The binder covers a stretch of β-sheet and its neighboring loops on a DUF3558 domain-containing protein from Actinokineospora, a surface that mixes charged, polar and hydrophobic side chains. All structures and outcomes described here are computed, and none has been measured.

Target sequence: MPTSTTKPTAELPKRPRDLKLDAVDPCKLLATAQQDELKVNRVRPYSSTSETYKGAKGCAFEVTASSFYDYDALLVTTEGVEAWLTEKRNVEVHPGSVQDYGAATYRLRGEGPNSAPCTTAIDVAQGQQLQVTTSTMGKDFTQDEVCRMSEKAAGLALTTLKTLV

Starting minibinder, 67 residues: MTAEQAIKAIAKELGLDFEELNFIITNEPYDLTWYKTGDYYYVKIINLDVDLPFKFRIKESEIKELQ

A model of the two together, with the target as the first chain:
Amino acid sequence: MPTSTTKPTAELPKRPRDLKLDAVDPCKLLATAQQDELKVNRVRPYSSTSETYKGAKGCAFEVTASSFYDYDALLVTTEGVEAWLTEKRNVEVHPGSVQDYGAATYRLRGEGPNSAPCTTAIDVAQGQQLQVTTSTMGKDFTQDEVCRMSEKAAGLALTTLKTLV
Amino acid sequence: MTAEQAIKAIAKELGLDFEELNFIITNEPYDLTWYKTGDYYYVKIINLDVDLPFKFRIKESEIKELQ
């Protein structure tokens, strides 16, 4: 029997199965009932303009009521979740899991008077990640609440993704 | 709407000084874009290095007041 002393394989659990994003429409990732649960009332497709993910397909699920906030679902097919765990990036990262898929929840480093956007990235397939970012104006929710909102929305999107692929 | 008007409105909303906010946005790798629908501008300021957008909703009437 081989003896193992490695630690790297313990950072992300083994995926139950690969959920490849290549043919997914991100605007289908929240079903009507899930949108109702999150109070989403406006849905807008977009492409990422970041240098890291330029051109990646996304969908903004917006809550436009007395307050404004949203959930961005972004389909990343150019790198996996491990990038957030191994590379130096200016974010605070908390490893975790969603429905037995490895995940990383992250936000920009630093302390400020206003809540910042928070992303939950799910390890859906090798070299791919499903990212759900909760964005708010920083008054209605604490930082912990914003990050928990991203984790909840990511879980709902993962549930739907399992039905699409 | 101009980038300056958007930053002024955002600074007012966040309780921040305009000059400080403008300096941060122009001296870091941020991108600022917007669109208008109904009576509101929807502004996105994204940190280009990590794809973490800050999003704001600004009443059109507030932009007109900033002239």
């Amino acid at each position: 029997m081989p003896t193992s002393t490695t630690k790297p394989t313990a950072e992300l659990p083994k995926r139950p199965r690969d959920l490849k994003l290549d043919a997914v429409d991100p605007c289908k990732l929240l079903a009507t009932a899930q949108q109702d649960e999150l109070k989403v009332n406006r849905v807008r497709p977009y492409s990422s303009t970041s240098e890291t993910y330029k051109g990646a397909k996304g969908c903004a699920f917006e809550v436009t009521a007395s307050s404004f906030y949203d959930y961005d679902a972004l389909l990343v097919t150019t790198e996996g979740v491990e990038a957030w765990l191994t590379e130096k990036r200016n974010v605070e990262v908390h490893p975790g899991s969603v429905q037995d898929y490895g995940a990383a929840t992250y936000r920009l480093r630093g302390e400020g008077p206003n809540s910042a956007p928070c992303t939950t990235a799910i390890d859906v397939a090798q070299g791919q990640q499903l990212q759900v970012t909760t964005s708010t104006m920083g008054k209605d929710f604490t930082q912990d609440e914003v990050c928990r909102m991203s984790e909840k929305a990511a879980g709902l999107a993962l549930t739907t993704l399992k039905t699409l692929v | 709407m101009t980038a300056e008007q958007a930053i002024k409105a955002i600074a007012k909303e966040l309780g921040l000084d305009f000059e400080e906010l403008n300096f941060i946005i122009t001296n870091e790798p941020y991108d600022l874009t917007w669109y208008k629908t109904g009576d509101y501008y929807y502004v996105k300021i994204i940190n280009l290095d990590v794809d973490l957008p800050f999003k704001f909703r600004i009443k059109e009437s507030e932009i007109k007041e900033l002239q």

Each trial mutates the current lead, the best binder so far, and is judged against it.

## Trial 1

How do L to T at position 14 and R to N at position 57 rate as changes to binding?

Prediction: Very harmful, most likely. Binder R57 hydrogen-bonds to the backbone of target A65 and S66 and rests against F68, while binder L14 only grazes the target. Asparagine may be too short to replace arginine, but the variant cannot be placed reliably, and neither mutation is isolated.

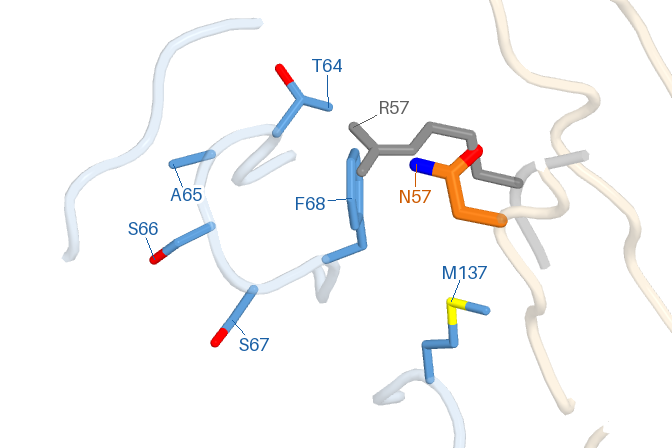
R to N at position 57 near target A65, S66 and F68, with the old side chain gray, the new one orange and target residues blue. Throughout, dashed lines are the polar contacts of just the one model drawn; the discussion ignores those that don't recur across predictions.

## Trial 2

Does K to S at position 55 make binding tighter or looser?

Prediction: Far looser. Binder K55 forms salt bridges with target D70 and D72 and touches S135. With serine, no dependable binding mode emerges, suggesting that this acidic patch needs a long, positive partner.

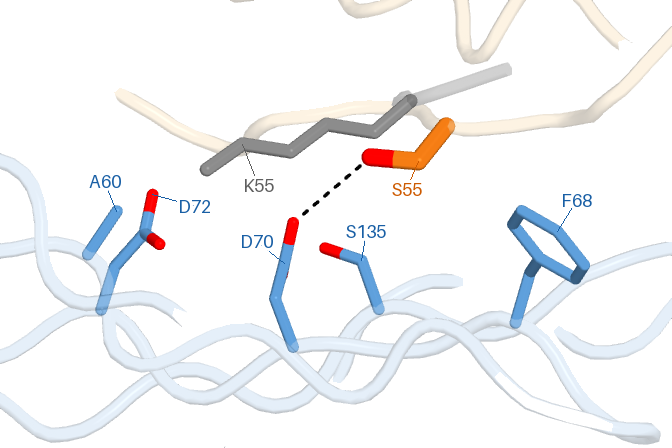
K to S at position 55, near target D70, D72 and S135.

## Trial 3

What's the binding outcome of D to L at position 31 with R to Y at position 57?

Prediction: A large reduction. The binder shifts. Its residue 31, formerly brushing target T49, meets F68 and M137, while its residue 57 leaves target A65, S66 and F68 for T49 and S50. Binder Y35 and Y42 also lose contacts with target R42.

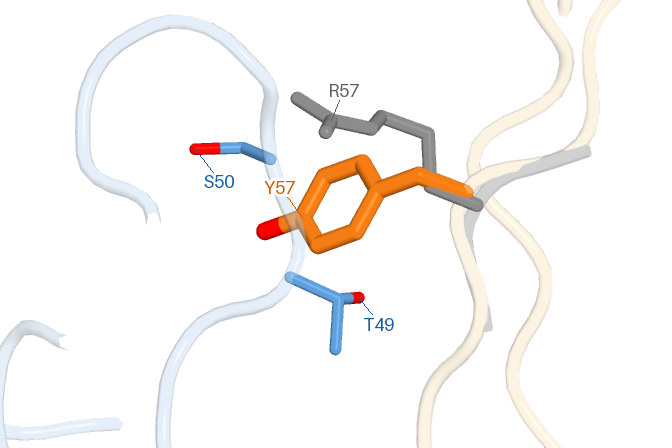
R to Y at position 57 near target T49 and S50, with the old binder laid onto the new pose.

## Trial 4

How do V to N at position 50 and K to W at position 55 rate?

Prediction: Very harmful, most likely. Binder V50 nestles against hydrophobic target W84 and V91, probably a poor setting for asparagine, and tryptophan cannot keep the salt bridges of binder K55. The variant's placement is uncertain.

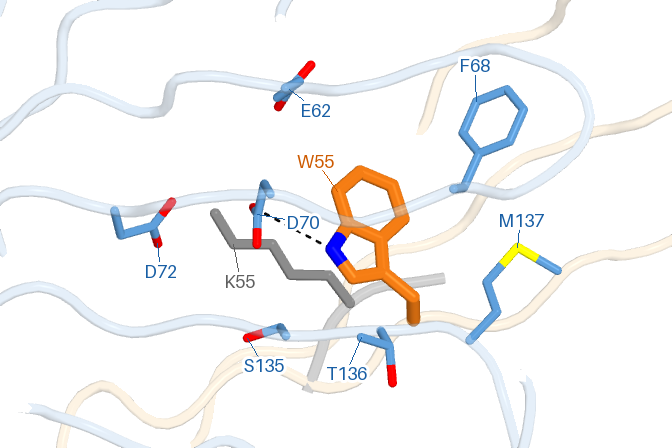
K to W at position 55, near target F68, D70 and D72.

## Trial 5

Is binding tighter or looser with L to N at position 52?

Prediction: Much looser. Binder L52 sits among target Y106, R107, L108 and P117. Asparagine is similar in size but polar, and yields no convincing complex, so this site appears to need hydrophobic packing.

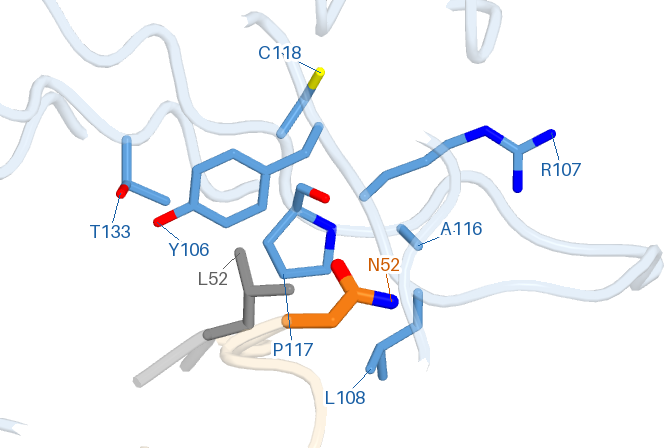
L to N at position 52 near target Y106, L108 and P117, with the variant laid onto the earlier pose.

## Trial 6

What follows from K to G at position 44 with D to L at position 49?

Prediction: A large reduction in binding. Binder K44 has no lasting target contact, and binder D49 bonds to target T52 through its backbone, so the contacts offer little explanation. The variant docks unreliably, perhaps because glycine destabilizes the second strand.

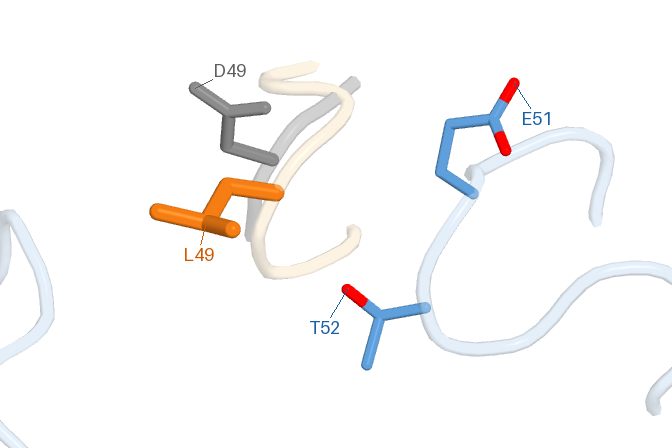
D to L at position 49, near target E51 and T52.

## Trial 7

How does Y to I at position 42 rate?

Prediction: Harmful, most likely. Binder Y42, on the second strand, lies against target R42 and F68 and hydrogen-bonds to R42. Isoleucine keeps only F68, and binder Y35 loses its bond to R42 too. Releasing that arginine plausibly explains the cost.

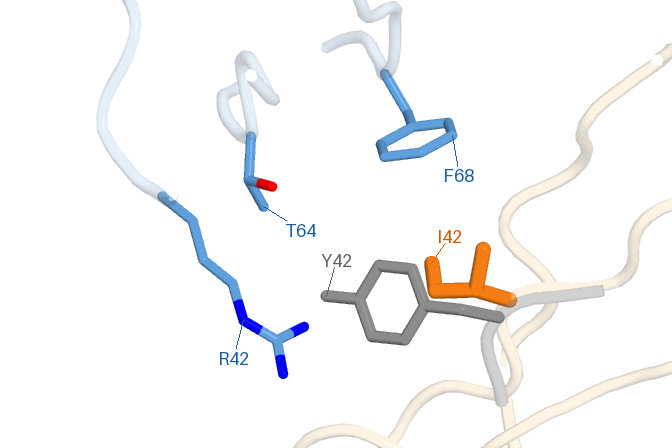
Y to I at position 42, near target R42 and F68.

## Trial 8

Do Y to I at position 42, D to E at position 49 and D to N at position 51 tighten or loosen binding?

Prediction: They loosen it greatly. Binder I42 makes no steady contact, and binder N51 stays against target S50 and Y53 but lacks the hydrogen bond to S48. Binder E49 keeps the backbone bond to target T52, while binder F56 parts from target M137. These losses may add up.

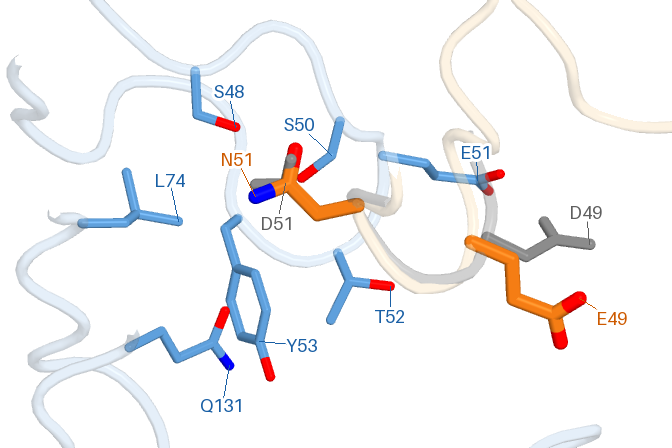
D to N at position 51 and D to E at position 49, near target S48, T52 and Y53.

## Trial 9

What's the binding outcome of D to G at position 51, P to W at position 53 and K to M at position 55?

Prediction: A large reduction. In the current lead, these third-strand residues bond to target S48, S135 and the D70/D72 patch, respectively. The variant has no trustworthy pose. Losing lysine's charge could suffice, though the other mutations may contribute.

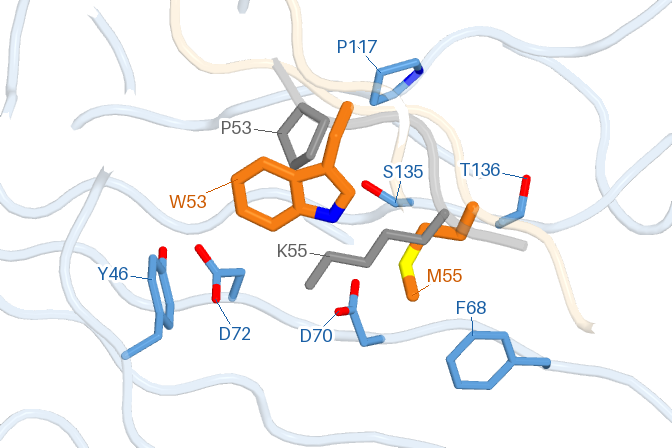
K to M at position 55 and P to W at position 53, near target D70, D72 and S135.

## Trial 10

How do Y to D at position 35, D to Y at position 51 and R to Q at position 57 rate?

Prediction: Very harmful, most likely. All the original residues make hydrogen bonds, binder Y35 reaching target R42 and R44 from the first strand. Without a reliable structure for the variant, the cause stays unresolved.

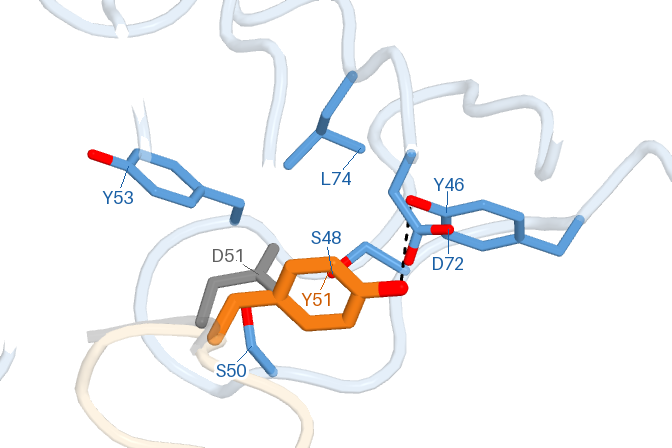
D to Y at position 51, near target S48, S50 and Y53.

## Trial 11

Is binding tighter or looser with L to I at position 14, Y to Q at position 35 and L to F at position 52?

Prediction: Far looser. Phenylalanine may crowd the site that binder L52 fills beside target Y106 and P117. That is tentative, since other residues change too and no clear complex results.

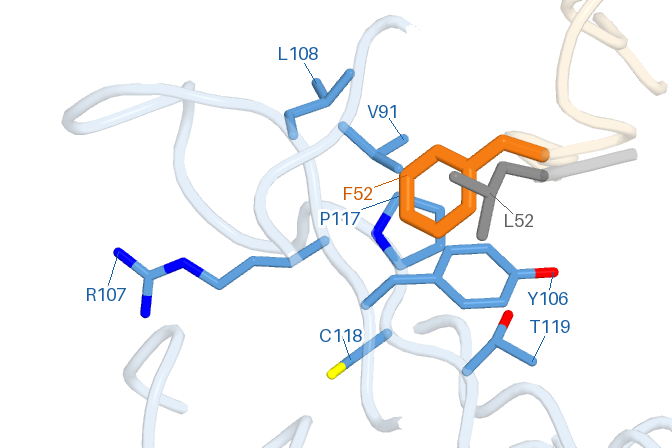
L to F at position 52, near target Y106, L108 and P117.

## Trial 12

What does L to K at position 48 do to binding?

Prediction: It reduces it. This binder loop residue keeps its backbone bond to target E51 and gains a salt bridge there, but leaves target S50. Binder F56 also loses target M137. The new charge pair apparently fails to repay the changes around it.

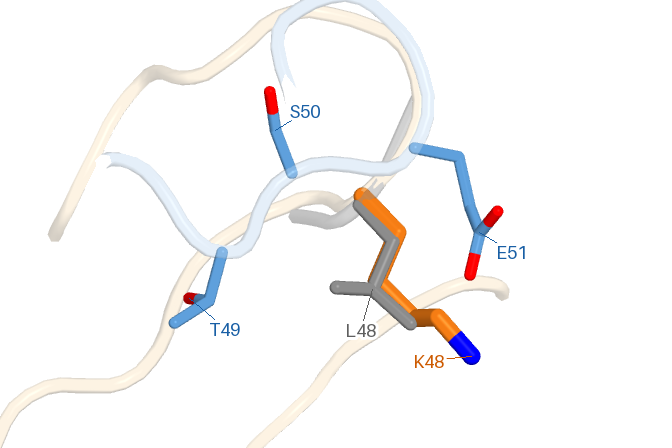
L to K at position 48, near target S50 and E51.

## Trial 13

How do T to E at position 37 and D to E at position 49 rate?

Prediction: Beneficial, most likely. Binder T37 hardly reaches target R42, whereas the longer, negative E37 forms salt bridges with target R42 and R44. Binder E49 simply retains the backbone bond to target T52. Charge pairing is the likelier cause, though it is not isolated. Both mutations carry forward.

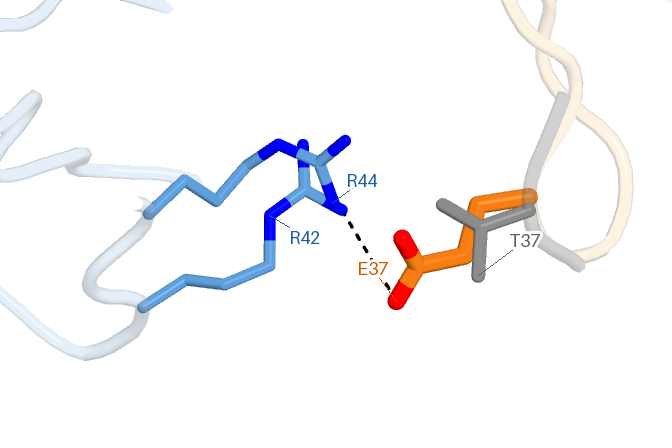
T to E at position 37, near target R42 and R44.

## Trial 14

Do Y to F at position 35 and F to W at position 54 tighten or loosen binding?

Prediction: Neither; the variant binds about as well. Lacking a hydroxyl, binder F35 loses the hydrogen bonds to target R42 and R44 but still touches R44. Binder W54 keeps target L108, A116 and P117 and adds M137. The effects may be small or may cancel, and neither mutation is kept.

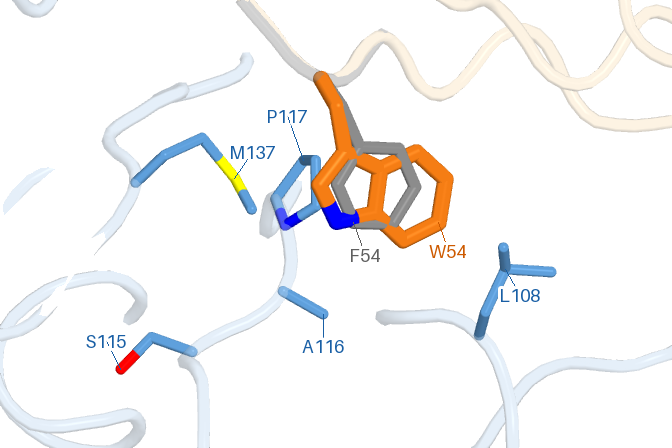
F to W at position 54, near target L108, P117 and M137.

## Trial 15

What's the binding outcome of E to P at position 37 with P to K at position 53?

Prediction: A large reduction. Proline removes the charge that pairs with target R42 and R44 and may distort the first strand. Lysine might disturb the backbone bond from binder position 53 to target S135. The pose is too uncertain to tell.

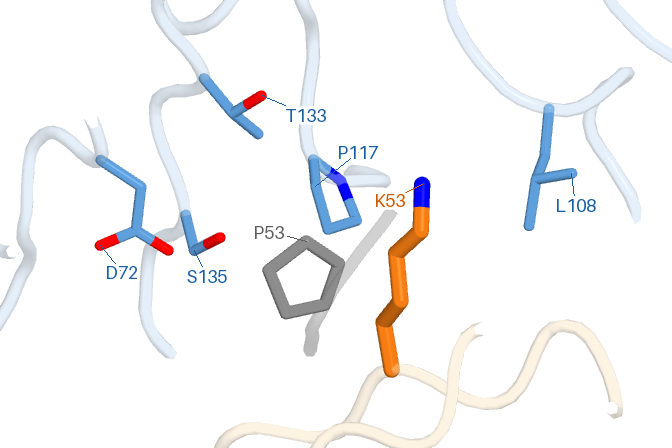
P to K at position 53, near target D72, T133 and S135.

## Trial 16

How does I to H at position 46 rate?

Prediction: Beneficial, most likely. Binder I46, on the second strand, only skims target T49. Histidine settles against target S50, as does binder L48. This closer fit seems to outweigh hydrogen bonds lost by binder D51 and R57. H46 joins the current lead.

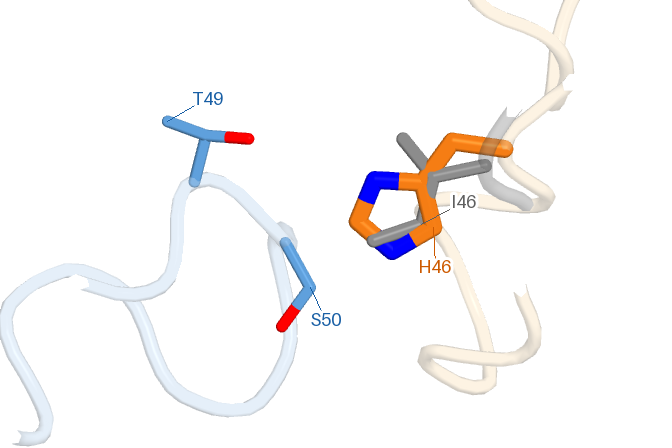
I to H at position 46, near target T49 and S50.

## Trial 17

Is binding tighter or looser with L to Q at position 48?

Prediction: Much looser. Glutamine preserves the backbone bond to target E51 but loses leucine's packing against S50 and E51, and binder V50 slips off target V91. Together with the lysine result, this suggests that a nonpolar side chain helps seat the loop.

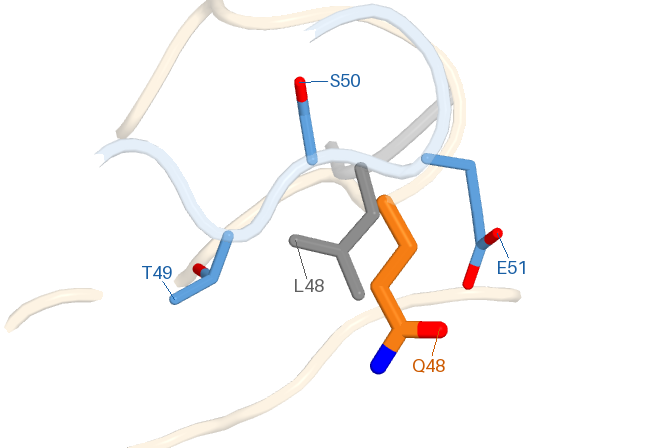
L to Q at position 48, near target S50 and E51.

## Trial 18

What's the binding outcome of L to E at position 14, Y to E at position 35 and H to L at position 46?

Prediction: An improvement. On the binder's first helix, E14 keeps leucine's backbone bond to target N114 and adds hydrogen bonds to N114 and the G138 backbone. Binder E35 trades tyrosine's contacts for a salt bridge with target R44, and binder L46 still meets target S50. The new polar contacts may help, but no mutation earns sole credit. All carry forward.

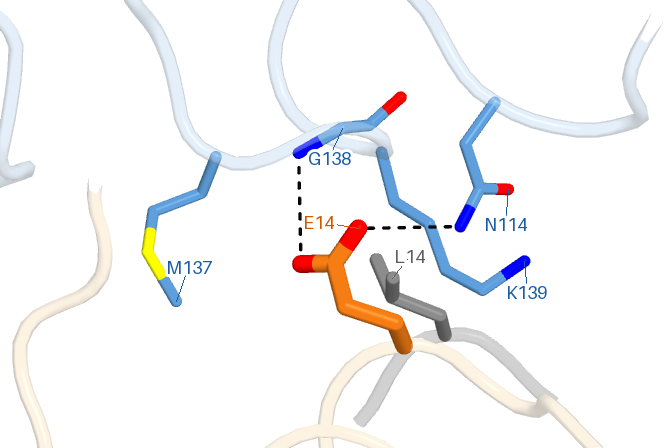
L to E at position 14, near target N114 and G138.

## Trial 19

How do L to Q at position 46 and P to M at position 53 rate?

Prediction: Very harmful, most likely. Binder Q46 still touches target S50. Binder M53 keeps the backbone bond to target S135 but leans on Y46 instead of T133. These modest changes hardly explain the drop, though proline's rigidity may matter. Neither mutation is kept.

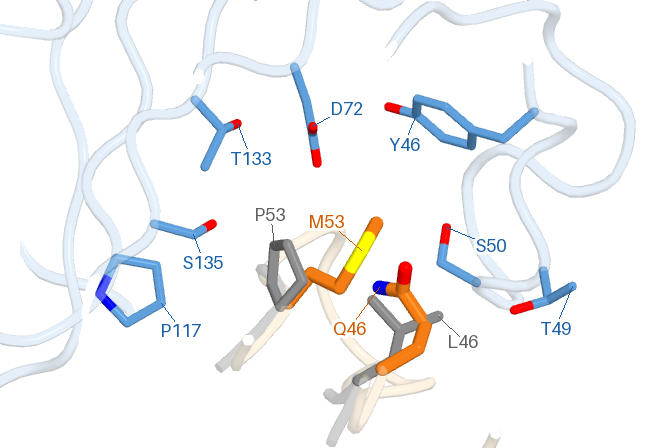
P to M at position 53 and L to Q at position 46, near target Y46, S50, T133 and S135.

## The resulting design

The best design comes from trial 18 and is predicted to bind far better than the start. Its new residues are E14, E35, E37, L46 and E49.

Final sequence: MTAEQAIKAIAKEEGLDFEELNFIITNEPYDLTWEKEGDYYYVKILNLEVDLPFKFRIKESEIKELQ

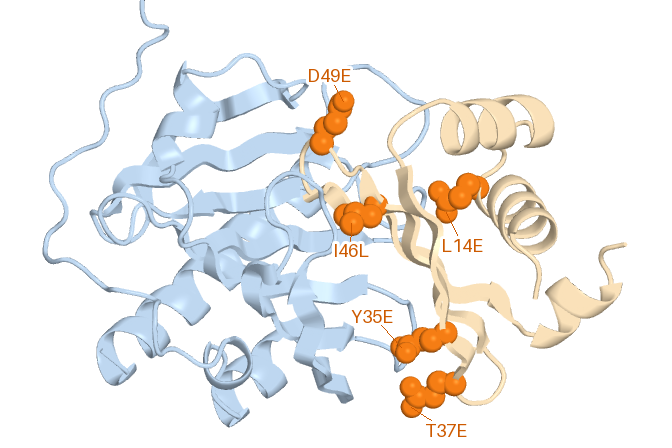
The final complex, with the target pale blue, the binder pale orange and the mutated side chains as orange spheres.

## What this target wants

The predictions favor an interface built on the binder's third strand and the loop before it. Single mutations support a positive K55 facing target D70 and D72, leucines at binder positions 48 and 52, and tyrosine at nearby position 42. Combined mutations suggest, less directly, keeping binder V50, D51, P53 and R57.

Around this core, the favored designs put glutamates at binder positions 35 and 37 opposite target R42 and R44, a hydrogen-bonding glutamate at binder position 14, and histidine or leucine at binder position 46 against target S50. The predictions argue against polar replacements for binder L48 or L52, removing the charge of K55, and adding a salt bridge at the expense of existing packing.